The target is 7,8-dihydroneopterin aldolase from Cyanophyceae.

Target sequence: MDILHVKGIRGYGYTGYFDAEQSLGQWFEVDLTFWLDLSVAGKSDDLDDTLDYGQAATITQEIIKTSKFKMVERLADAIATAMLDLDPVDKVKVCLTKCQPPIPEFEGEIQLEIVRSRS

Starting antibody Fv, numbered sequentially along each chain: VH: EVKLEESGGGLVQPGGSMKLSCVASRFSRKFFLMNWVRQSPEKGLEWVAQILNISLDSATHYAESVKGRFTISRDDSKSSVYLQMNNLRAEDTGIYYCTGFQFINWGQGTLVTVSA VL: DIVMTQAAPSVPVTPGESVSISCRSSKSVEYVPGNDELYWFLQRPGQSPQLLIYRGTNRFSGVPDRFSGSGSGTAFTLRISRVEAEDVGVYYCMQDLLSPATFGAGTKLELK

This is the structural model for those sequences.
């Protein structure tokens, strides 16, 4: 089982528990890790035989841009579920970072990491 | 090399109903989202409706001009999207295209003519 | 709704020359710095629209490099260098920042 990383996907989104988060928005960063079989594409040199990682990135950005969930867990789950619909993805890890959480005097980040597989 | 194929268009009287279908080929899995866009000489290209992936609760969105009259739906087992059009008006006349995420793939279109 | 305006309904061009097609939006279509939700399509006679440029300046896969997009905010330009006969058709701009997605009226490219 081969691994493909798509890192540094940034999007401005409105998911958050507080009203200010949902009205003002904030930056999110997503790293995706895919478990898949790349042996066919490695031999065929055919774009149709591999993951369209450009599409993976742009779908992720669209979900961030358009969603207004309360919980980042729901946002990460939505991203993971959409990624599992891409060929040839069998398993995905979504690492979602809330870059500027609205926590007083906190200059750090909040990061959620989930793993999902096709059943 | 996703191919989209619309069907179900034709001639219908004002106030009538019609259902359009769009079938996506080459997908072994579910599509992320699909739009209907229509084209007429008077209004040009006009976005009509959108249905999202189940990860986003298959949410639907409609142009104000069709809200309450049109219903978009999907059947992922058939790789299909439908547009149920009720209470049709002359201004609904046009070529109806289904098109995917970021408007990358477009079908050939199906003509809907609403005329007495 | 964001109104997309293509002021020129048609543009004549001599094969081999370059041409620019303009598009303006009634509001900024900037999502974030460096990413405008502005798209360009070509509809050749008898065909459905096809994507040329996405998110302002990014050429879609398989589109010749003689097509380029520029601009930001509310004003955008599609440039076609060394125009060929296959470039004849109607060019549309579209915004997808705010629902509903809206299209310009189109600019027809005609060979002299």
């Amino acid at each position: 089982m081969d691994i493909l990383h798509v890192k540094g996907i940034r999007g401005y989104g409105y998911t958050g528990y507080f009203d200010a988060e949902q009205s003002l928005g904030q930056w999110f960063e997503v790293d995706l890790t895919f478990w898949l079989d790349l042996s066919v594409a490695g031999k065929s040199d055919d774009l149709d035989d591999t993951l369209d990682y450009g599409q993976a990135a742009t779908i992720t950005q669209e979900i961030i841009k358009t969603s207004k969930f309360k919980m980042v867990e729901r946002l990460a789950d939505a991203i993971a579920t959409a990624m599992l619909d891409l060929d040839p993805v069998d398993k995905v890890k979504v690492c979602l970072t809330k870059c500027q959480p609205p926590i007083p005097e906190f200059e750090g980040e909040i990061q959620l990491e989930i793993v999902r597989s096709r059943s | 090399e996703v191919k989209l194929e619309e069907s179900g268009g034709g001639l219908v009287q004002p106030g009538g109903s019609m259902k359009l279908s769009c079938v996506a080929s080459r997908f072994s899995r579910k599509f992320f989202l699909m739009n209907w866009v229509r084209q007429s000489p008077e209004k040009g290209l006009e976005w009509v409706a959108q249905i999202l992936n189940i990860s986003l609760d298959s949410a639907t969105h409609y142009a104000e001009s069709v809200k309450g009259r049109f219903t978009i739906s999907r059947d992922d087992s058939k790789s299909s999207v439908y547009l149920q059009m009720n209470n049709l008006r002359a201004e609904d006349t046009g070529i109806y295209y289904c098109t995917g995420f970021q408007f990358i793939n477009w079908g050939q279109g199906t003509l809907v003519t609403v005329s007495a | 709704d964001i109104v997309m305006t293509q002021a020129a309904p048609s543009v004549p061009v001599t094969p081999g020359e370059s041409v620019s097609i303009s598009c303006r939006s009634s509001k900024s279509v900037e999502y974030v710095p460096g990413n405008d939700e502005l798209y360009w399509f070509l509809q050749r006679p008898g065909q459905s629209p096809q994507l040329l440029i996405y998110r302002g300046t990014n050429r879609f896969s398989g589109v010749p490099d003689r097509f380029s997009g520029s601009g930001s905010g509310t004003a955008f330009t599609l440039r076609i260098s060394r125009v060929e006969a296959e470039d004849v058709g109607v060019y549309y701009c579209m915004q997808d920042l705010l629902s509903p997605a809206t299209f310009g009226a189109g600019t027809k490219l005609e060979l002299k």

All structures and effects on binding come from computational prediction, not measurement.

## Candidate 1

Does heavy-chain K30H + light-chain Y31F strengthen predicted binding? Lys30 (CDR-H1) rests against target Asp85. Tyr31 (CDR-L1) touches target Tyr12 and Lys65 and hydrogen-bonds to the Tyr12 backbone.

No, predicted binding gets far weaker, with no reliable pose. Losing the tyrosine hydroxyl may cost that hydrogen bond, though either replacement could be responsible.

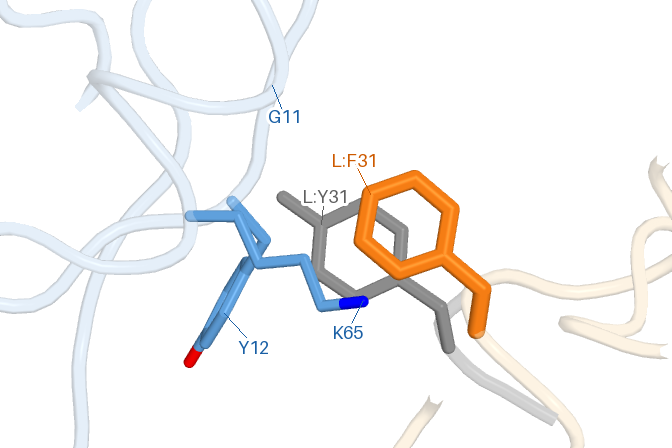
Light-chain Y31F overlaid on the earlier pose near target Tyr12 and Lys65, with the old side chain gray, the new orange and the target blue. In every panel, a dashed line is a polar contact in that particular model; the text follows the consensus of the predictions, so the two can differ.

## Candidate 2

Is heavy-chain S28Y + L56F predicted to strengthen or weaken binding? Ser28 (CDR-H1) grazes target Asp87, while Leu56 (CDR-H2) sits against target Ile63 and Phe69.

It is predicted to weaken it greatly, leaving the docking uncertain. Phenylalanine keeps the hydrophobic character, but either new ring may be too bulky.

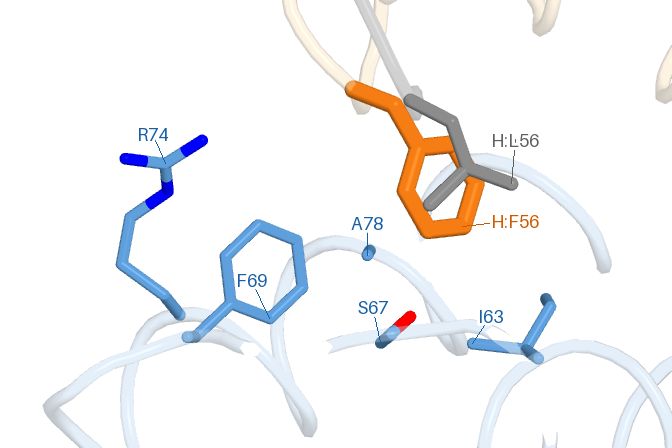
Heavy-chain L56F near target Ile63 and Phe69.

## Candidate 3

Should heavy-chain R26H + D57T + F101Y bind less or more avidly than the incumbent? Arg26 (CDR-H1) has no lasting contact, Asp57 (CDR-H2) forms a salt bridge with target Arg74, and Phe101 (CDR-H3) covers target Thr58, Ile59 and Glu62.

Far less avidly, the prediction says, and no dependable pose emerges. Threonine cannot keep the salt bridge, and the added hydroxyl may fit poorly against the target helix.

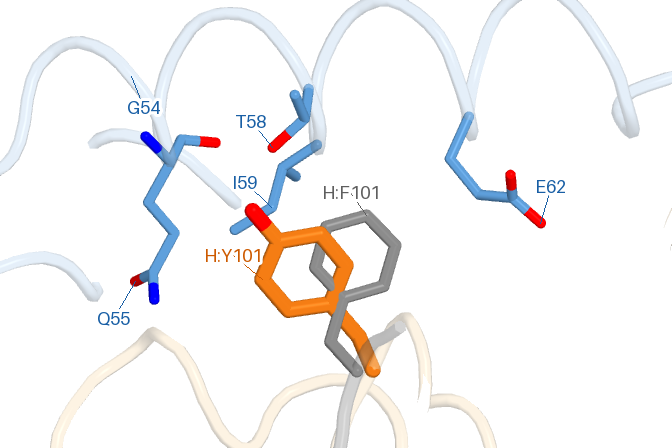
Heavy-chain F101Y overlaid on the earlier pose near target Thr58, Ile59 and Glu62.

## Candidate 4

Does heavy-chain R29Y + light-chain Y31R + L97F strengthen predicted binding? Arg29 (CDR-H1) touches target Asp87 near the like-charged Arg118. Tyr31 holds target Tyr12 and Lys65, and Leu97 (CDR-L3) skims that lysine.

No, predicted binding falls sharply, without a credible pose. Removing a positive charge beside target Asp87 and adding one beside Lys65 could both hurt.

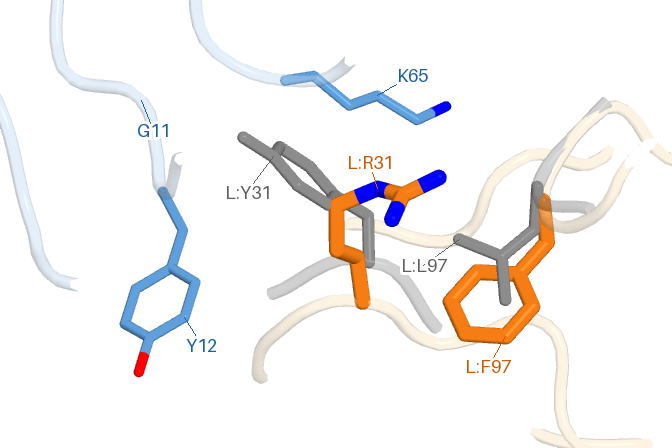
Light-chain Y31R + L97F overlaid on the earlier pose near target Tyr12 and Lys65.

## Candidate 5

Is heavy-chain F32L + L56W predicted to strengthen or weaken binding? Phe32 (CDR-H1) nestles among target Ile59, Glu62, Ile63 and Ala82, and Leu56 meets target Ile63 and Phe69.

It is predicted to weaken it severely, with no trustworthy placement. Leucine may underfill one hydrophobic site while tryptophan crowds the other.

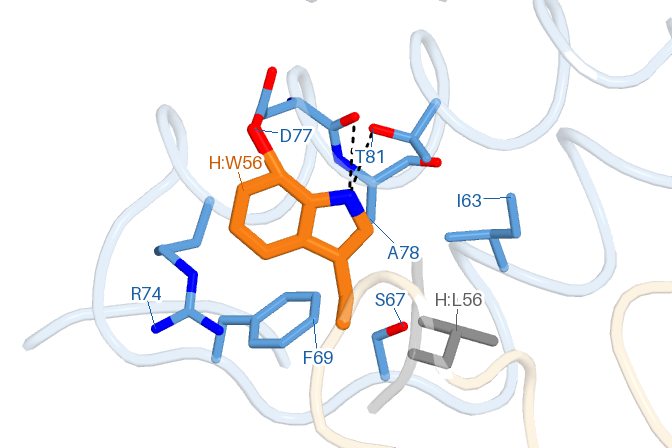
Heavy-chain L56W near target Ile63 and Phe69.

## Candidate 6

Should heavy-chain L52R + light-chain A101Y bind less or more avidly than the incumbent? Neither Leu52 (CDR-H2) nor Ala101 (CDR-L3) consistently touches the target.

More avidly, by prediction, so it becomes the incumbent. Arg52 forms a salt bridge with target Glu62 and a hydrogen bond with Thr66, while heavy-chain Gln102 gains a hydrogen bond to target Thr58. These polar links may help, although Tyr101, still without steady contact, could contribute indirectly.

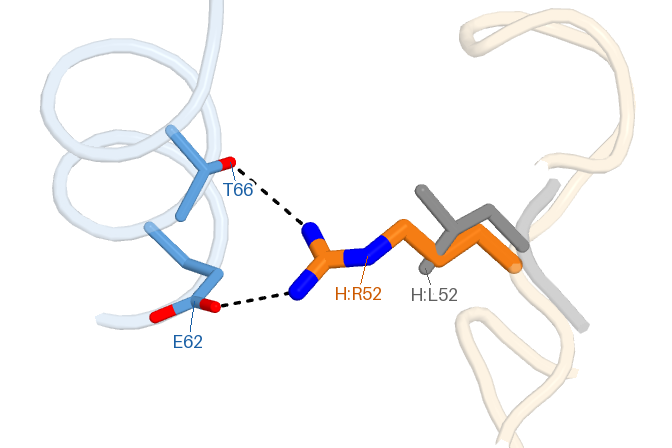
Heavy-chain L52R near target Glu62 and Thr66.

## Candidate 7

Does heavy-chain R29S + S55A strengthen predicted binding? Arg29 now forms a salt bridge with target Asp87 and hydrogen-bonds to the Leu86 and Val89 backbones. Ser55 (CDR-H2) touches target Ala78 and Thr81, with a backbone hydrogen bond to Arg74.

No, predicted binding gets weaker. Ser29 loses steady contact, while Ala55 lies against target Thr81 and Ala82. Losing the arginine's network is the likelier cause.

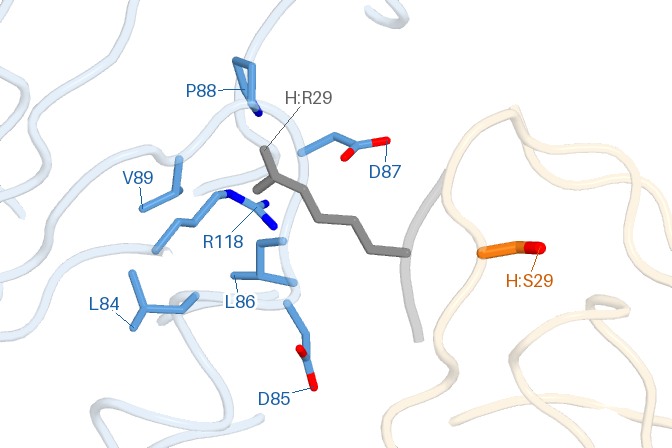
Heavy-chain R29S near target Leu86, Asp87 and Val89.

## Candidate 8

Is heavy-chain R52F + light-chain L97R predicted to strengthen or weaken binding? Arg52 bonds to target Glu62 and Thr66, and Leu97 brushes target Lys65.

It is predicted to strengthen it, and both replacements carry forward. Phe52 only grazes its former partners, Arg97 only grazes target Lys65, and heavy-chain Arg29 loses some loop contacts. The contacts do not explain the gain, but the salt bridge to target Glu62 appears dispensable.

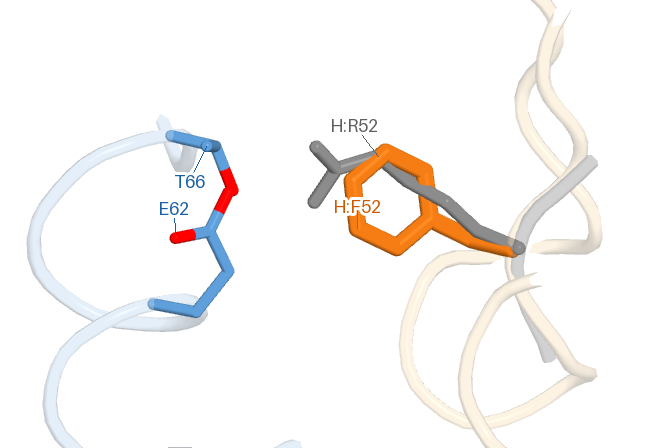
Heavy-chain R52F near target Glu62 and Thr66.

## Candidate 9

Should heavy-chain S55L + light-chain R97F bind less or more avidly than the incumbent? Ser55 sits against target Thr81 and Ala82, and Arg97 skims target Lys65.

Much less avidly, according to the prediction, which finds no convincing pose. Leucine may be too large so close to the helix, though Phe97 could also be responsible.

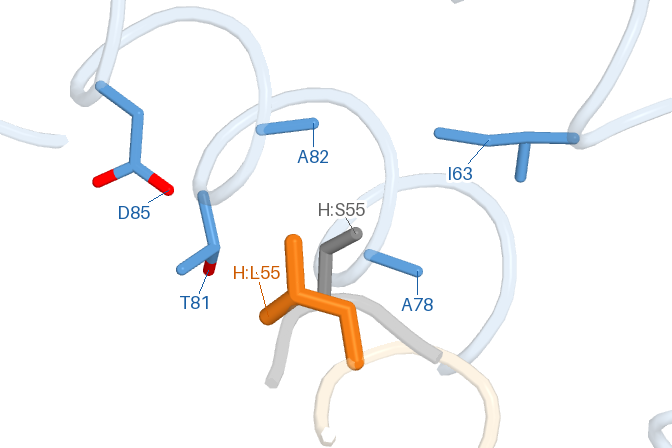
Heavy-chain S55L near target Thr81 and Ala82.

## Candidate 10

Does heavy-chain L56K + F101Y strengthen predicted binding? Leu56 contacts target Ile63 and Phe69, and Phe101 contacts target Thr58, Ile59 and Glu62.

No, predicted binding is far weaker and the pose unresolved. Both replacements add polarity where nonpolar side chains sat, probably making burial costlier.

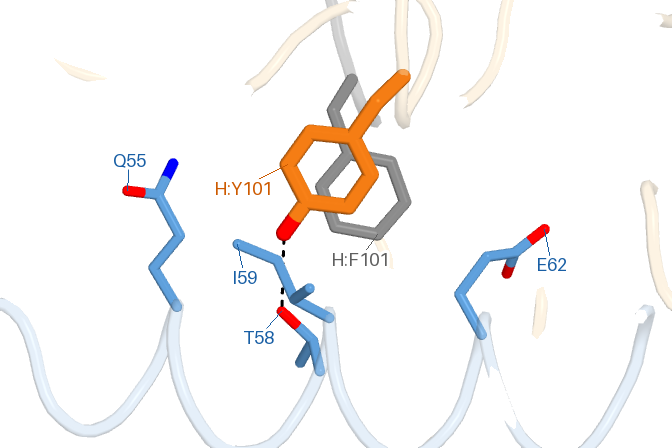
Heavy-chain F101Y near target Thr58, Ile59 and Glu62.

## Candidate 11

Is heavy-chain F32L + light-chain Y31T predicted to strengthen or weaken binding? Phe32 rests on target Ile59, Glu62 and Ile63, while Tyr31 engages target Tyr12 and Lys65.

It is predicted to weaken it drastically, with no reliable docking. Two rings give way to smaller side chains, and threonine's hydroxyl probably cannot reach the target backbone.

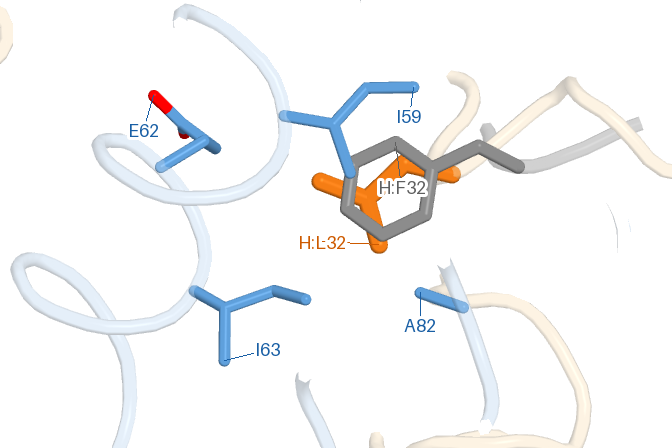
Heavy-chain F32L near target Ile59, Glu62 and Ile63.

## Candidate 12

Should heavy-chain L56Y + light-chain V32F + N35R bind less or more avidly than the incumbent? Leu56 meets target Ile63 and Phe69. In CDR-L1, Val32 touches target Trp27 and Asn35 grazes target Gln61.

Far less avidly, by prediction, despite new bonds. Tyr56 keeps the old contacts and hydrogen-bonds to target Thr66 and the Ser67 backbone. Phe32 stays on target Trp27, and Arg35 hydrogen-bonds to target Gln61. Heavy-chain Ser55 loses target Ala82, perhaps displaced by added bulk, but the contacts hardly explain so large a drop.

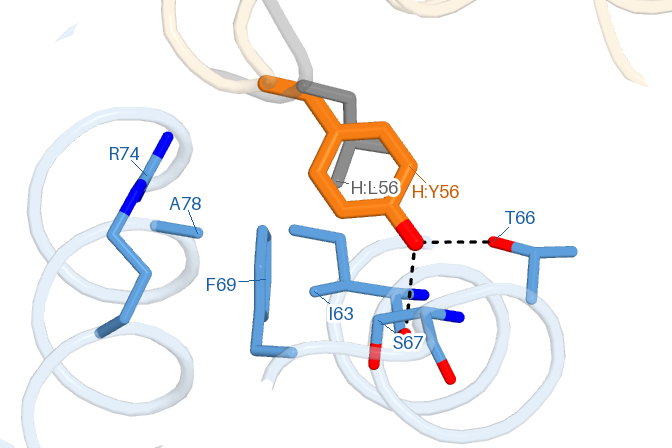
Heavy-chain L56Y near target Ile63, Thr66, Ser67 and Phe69.

## Candidate 13

Does heavy-chain I54F + light-chain Y31I strengthen predicted binding? Ile54 (CDR-H2) brushes target Thr81, and Tyr31 holds target Tyr12 and Lys65.

No, predicted binding weakens. Phe54 reaches target Thr81 and Asp85, but heavy-chain Asn53 loses its hydrogen bond to that aspartate, and Ile31 makes only glancing contacts. The added packing probably cannot repay two lost hydrogen bonds.

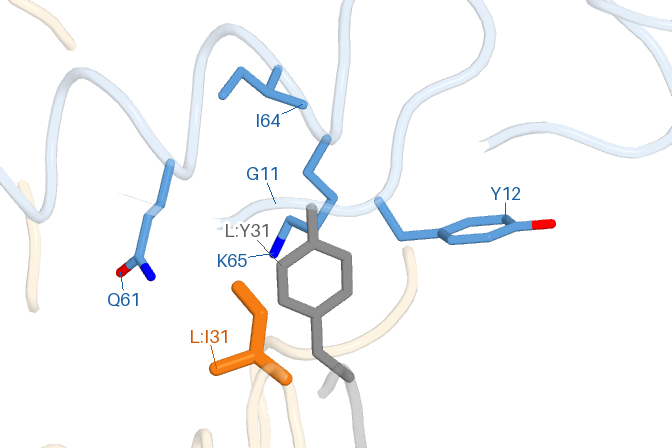
Light-chain Y31I near target Tyr12, Gln61 and Lys65.

## Candidate 14

Is heavy-chain F101L + light-chain Y31A predicted to strengthen or weaken binding? Phe101 covers target Thr58, Ile59 and Glu62, and Tyr31 contacts target Tyr12 and Lys65.

It is predicted to weaken it. Leu101 loses target Glu62, and Ala31 scarcely reaches target Tyr12. Light-chain Asp96 gains a salt bridge with target Lys65, apparently too little to replace two rings.

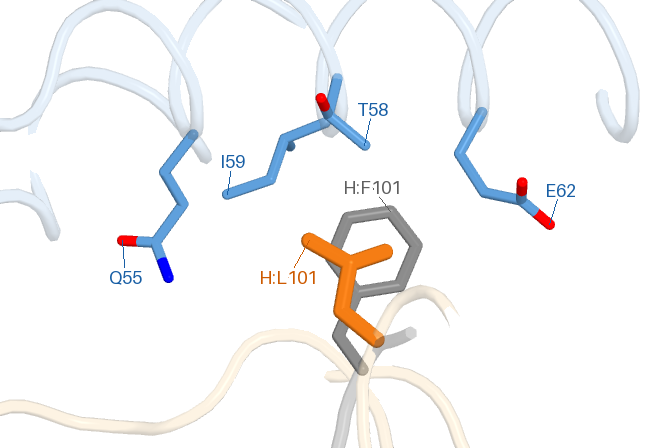
Heavy-chain F101L near target Thr58, Ile59 and Glu62.

## Candidate 15

Should heavy-chain R29H + L56S + light-chain R55T bind less or more avidly than the incumbent? Arg29 pairs with target Asp87, and Leu56 touches target Ile63 and Phe69. Arg55 (CDR-L2) lies on target Thr58 and hydrogen-bonds to Gln61.

Far less avidly in the prediction, with no dependable pose. Three shorter side chains probably give up too many contacts at once.

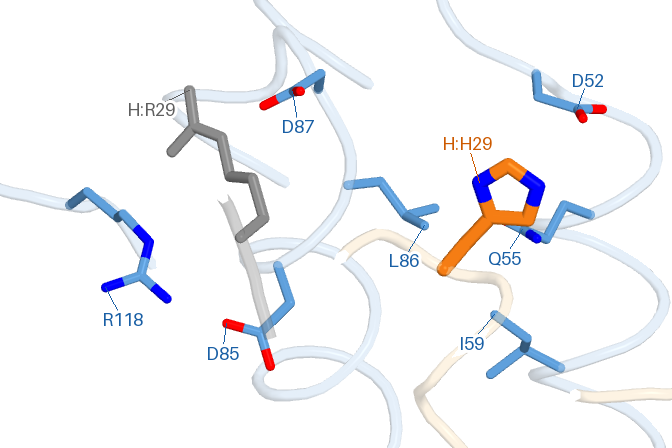
Heavy-chain R29H overlaid on the earlier pose near target Asp87 and Arg118.

## Candidate 16

Does heavy-chain F101Q + light-chain Y31M + R97D strengthen predicted binding? Phe101 sits on target Thr58, Ile59 and Glu62, Tyr31 engages target Tyr12 and Lys65, and Arg97 grazes that lysine.

No, predicted binding drops steeply and the placement is uncertain. Aspartate could complement the lysine, but losing both rings likely outweighs any benefit.

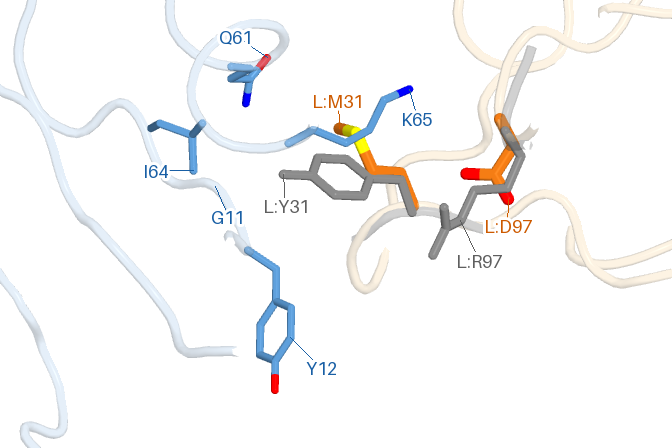
Light-chain Y31M + R97D near target Tyr12 and Lys65.

## Candidate 17

Is heavy-chain S28N + I54R + S55A predicted to strengthen or weaken binding? Ser28 skims target Asp87, Ile54 brushes target Thr81, and Ser55 rests on target Thr81 and Ala82.

It is predicted to strengthen it, and all three carry forward. Arg54 lies against target Thr81 and forms a salt bridge with Asp85, while Asn28 and Ala55 keep their predecessors' contacts. The charge pairing is a plausible cause, though it is not tested alone.

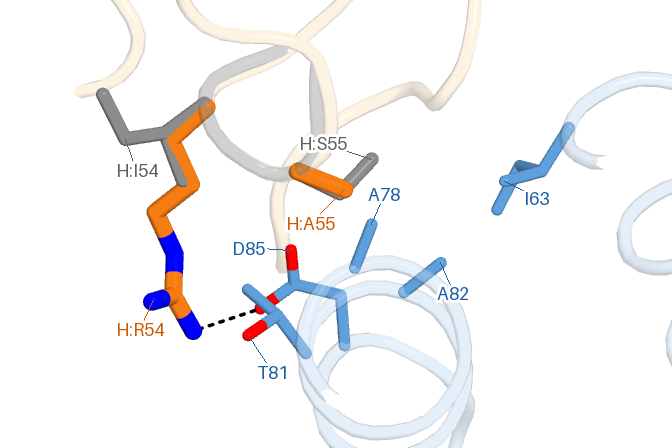
Heavy-chain I54R + S55A near target Thr81, Ala82 and Asp85.

## What the predictions favor

Candidate 17 is the overall best, with a confidently modelled interface and far better predicted binding than the start. It carries heavy-chain S28N + L52F + I54R + S55A and light-chain L97R + A101Y.

Final sequence: VH: EVKLEESGGGLVQPGGSMKLSCVASRFNRKFFLMNWVRQSPEKGLEWVAQIFNRALDSATHYAESVKGRFTISRDDSKSSVYLQMNNLRAEDTGIYYCTGFQFINWGQGTLVTVSA VL: DIVMTQAAPSVPVTPGESVSISCRSSKSVEYVPGNDELYWFLQRPGQSPQLLIYRGTNRFSGVPDRFSGSGSGTAFTLRISRVEAEDVGVYYCMQDRLSPYTFGAGTKLELK

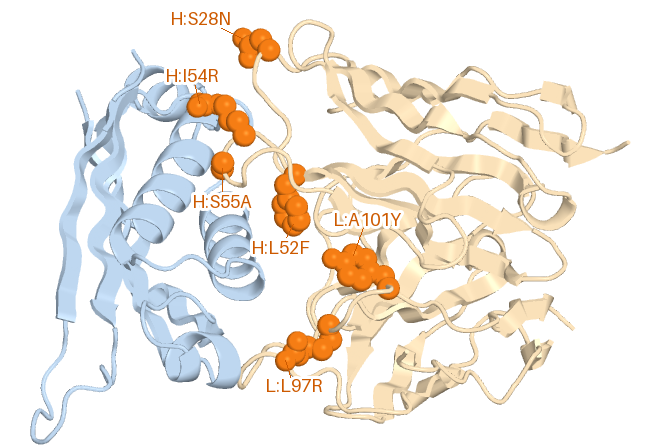
The final complex, with the target pale blue, the binder pale orange and the changed side chains as orange spheres.

Because replacements always came in groups, each preference is an inference. The predictions favor a nonpolar heavy-chain core against the target's Thr58–Ile63 helix and Phe69: phenylalanine at 32 and 101, and leucine at 56. Every candidate altering these loses ground, whether with larger, smaller or more polar side chains. Heavy-chain position 55 seems best kept small, as alanine or serine.

Around that core, they favor complementary charges: heavy-chain Arg29 at target Asp87, Arg54 at Asp85 and Asp57 at Arg74, plus light-chain Glu37 at target Lys65. Light-chain Tyr31 appears to need both its ring and its hydroxyl to hold target Tyr12, and light-chain Arg55 supplies a hydrogen bond to target Gln61.

The predicted gains come from positions that initially have little or no contact, or from a small change at heavy-chain 55 alongside them. The predictions discourage stripping the aromatic anchors, shortening heavy-chain Arg29, or adding bulk at heavy-chain 55 and 56, even when it brings extra hydrogen bonds.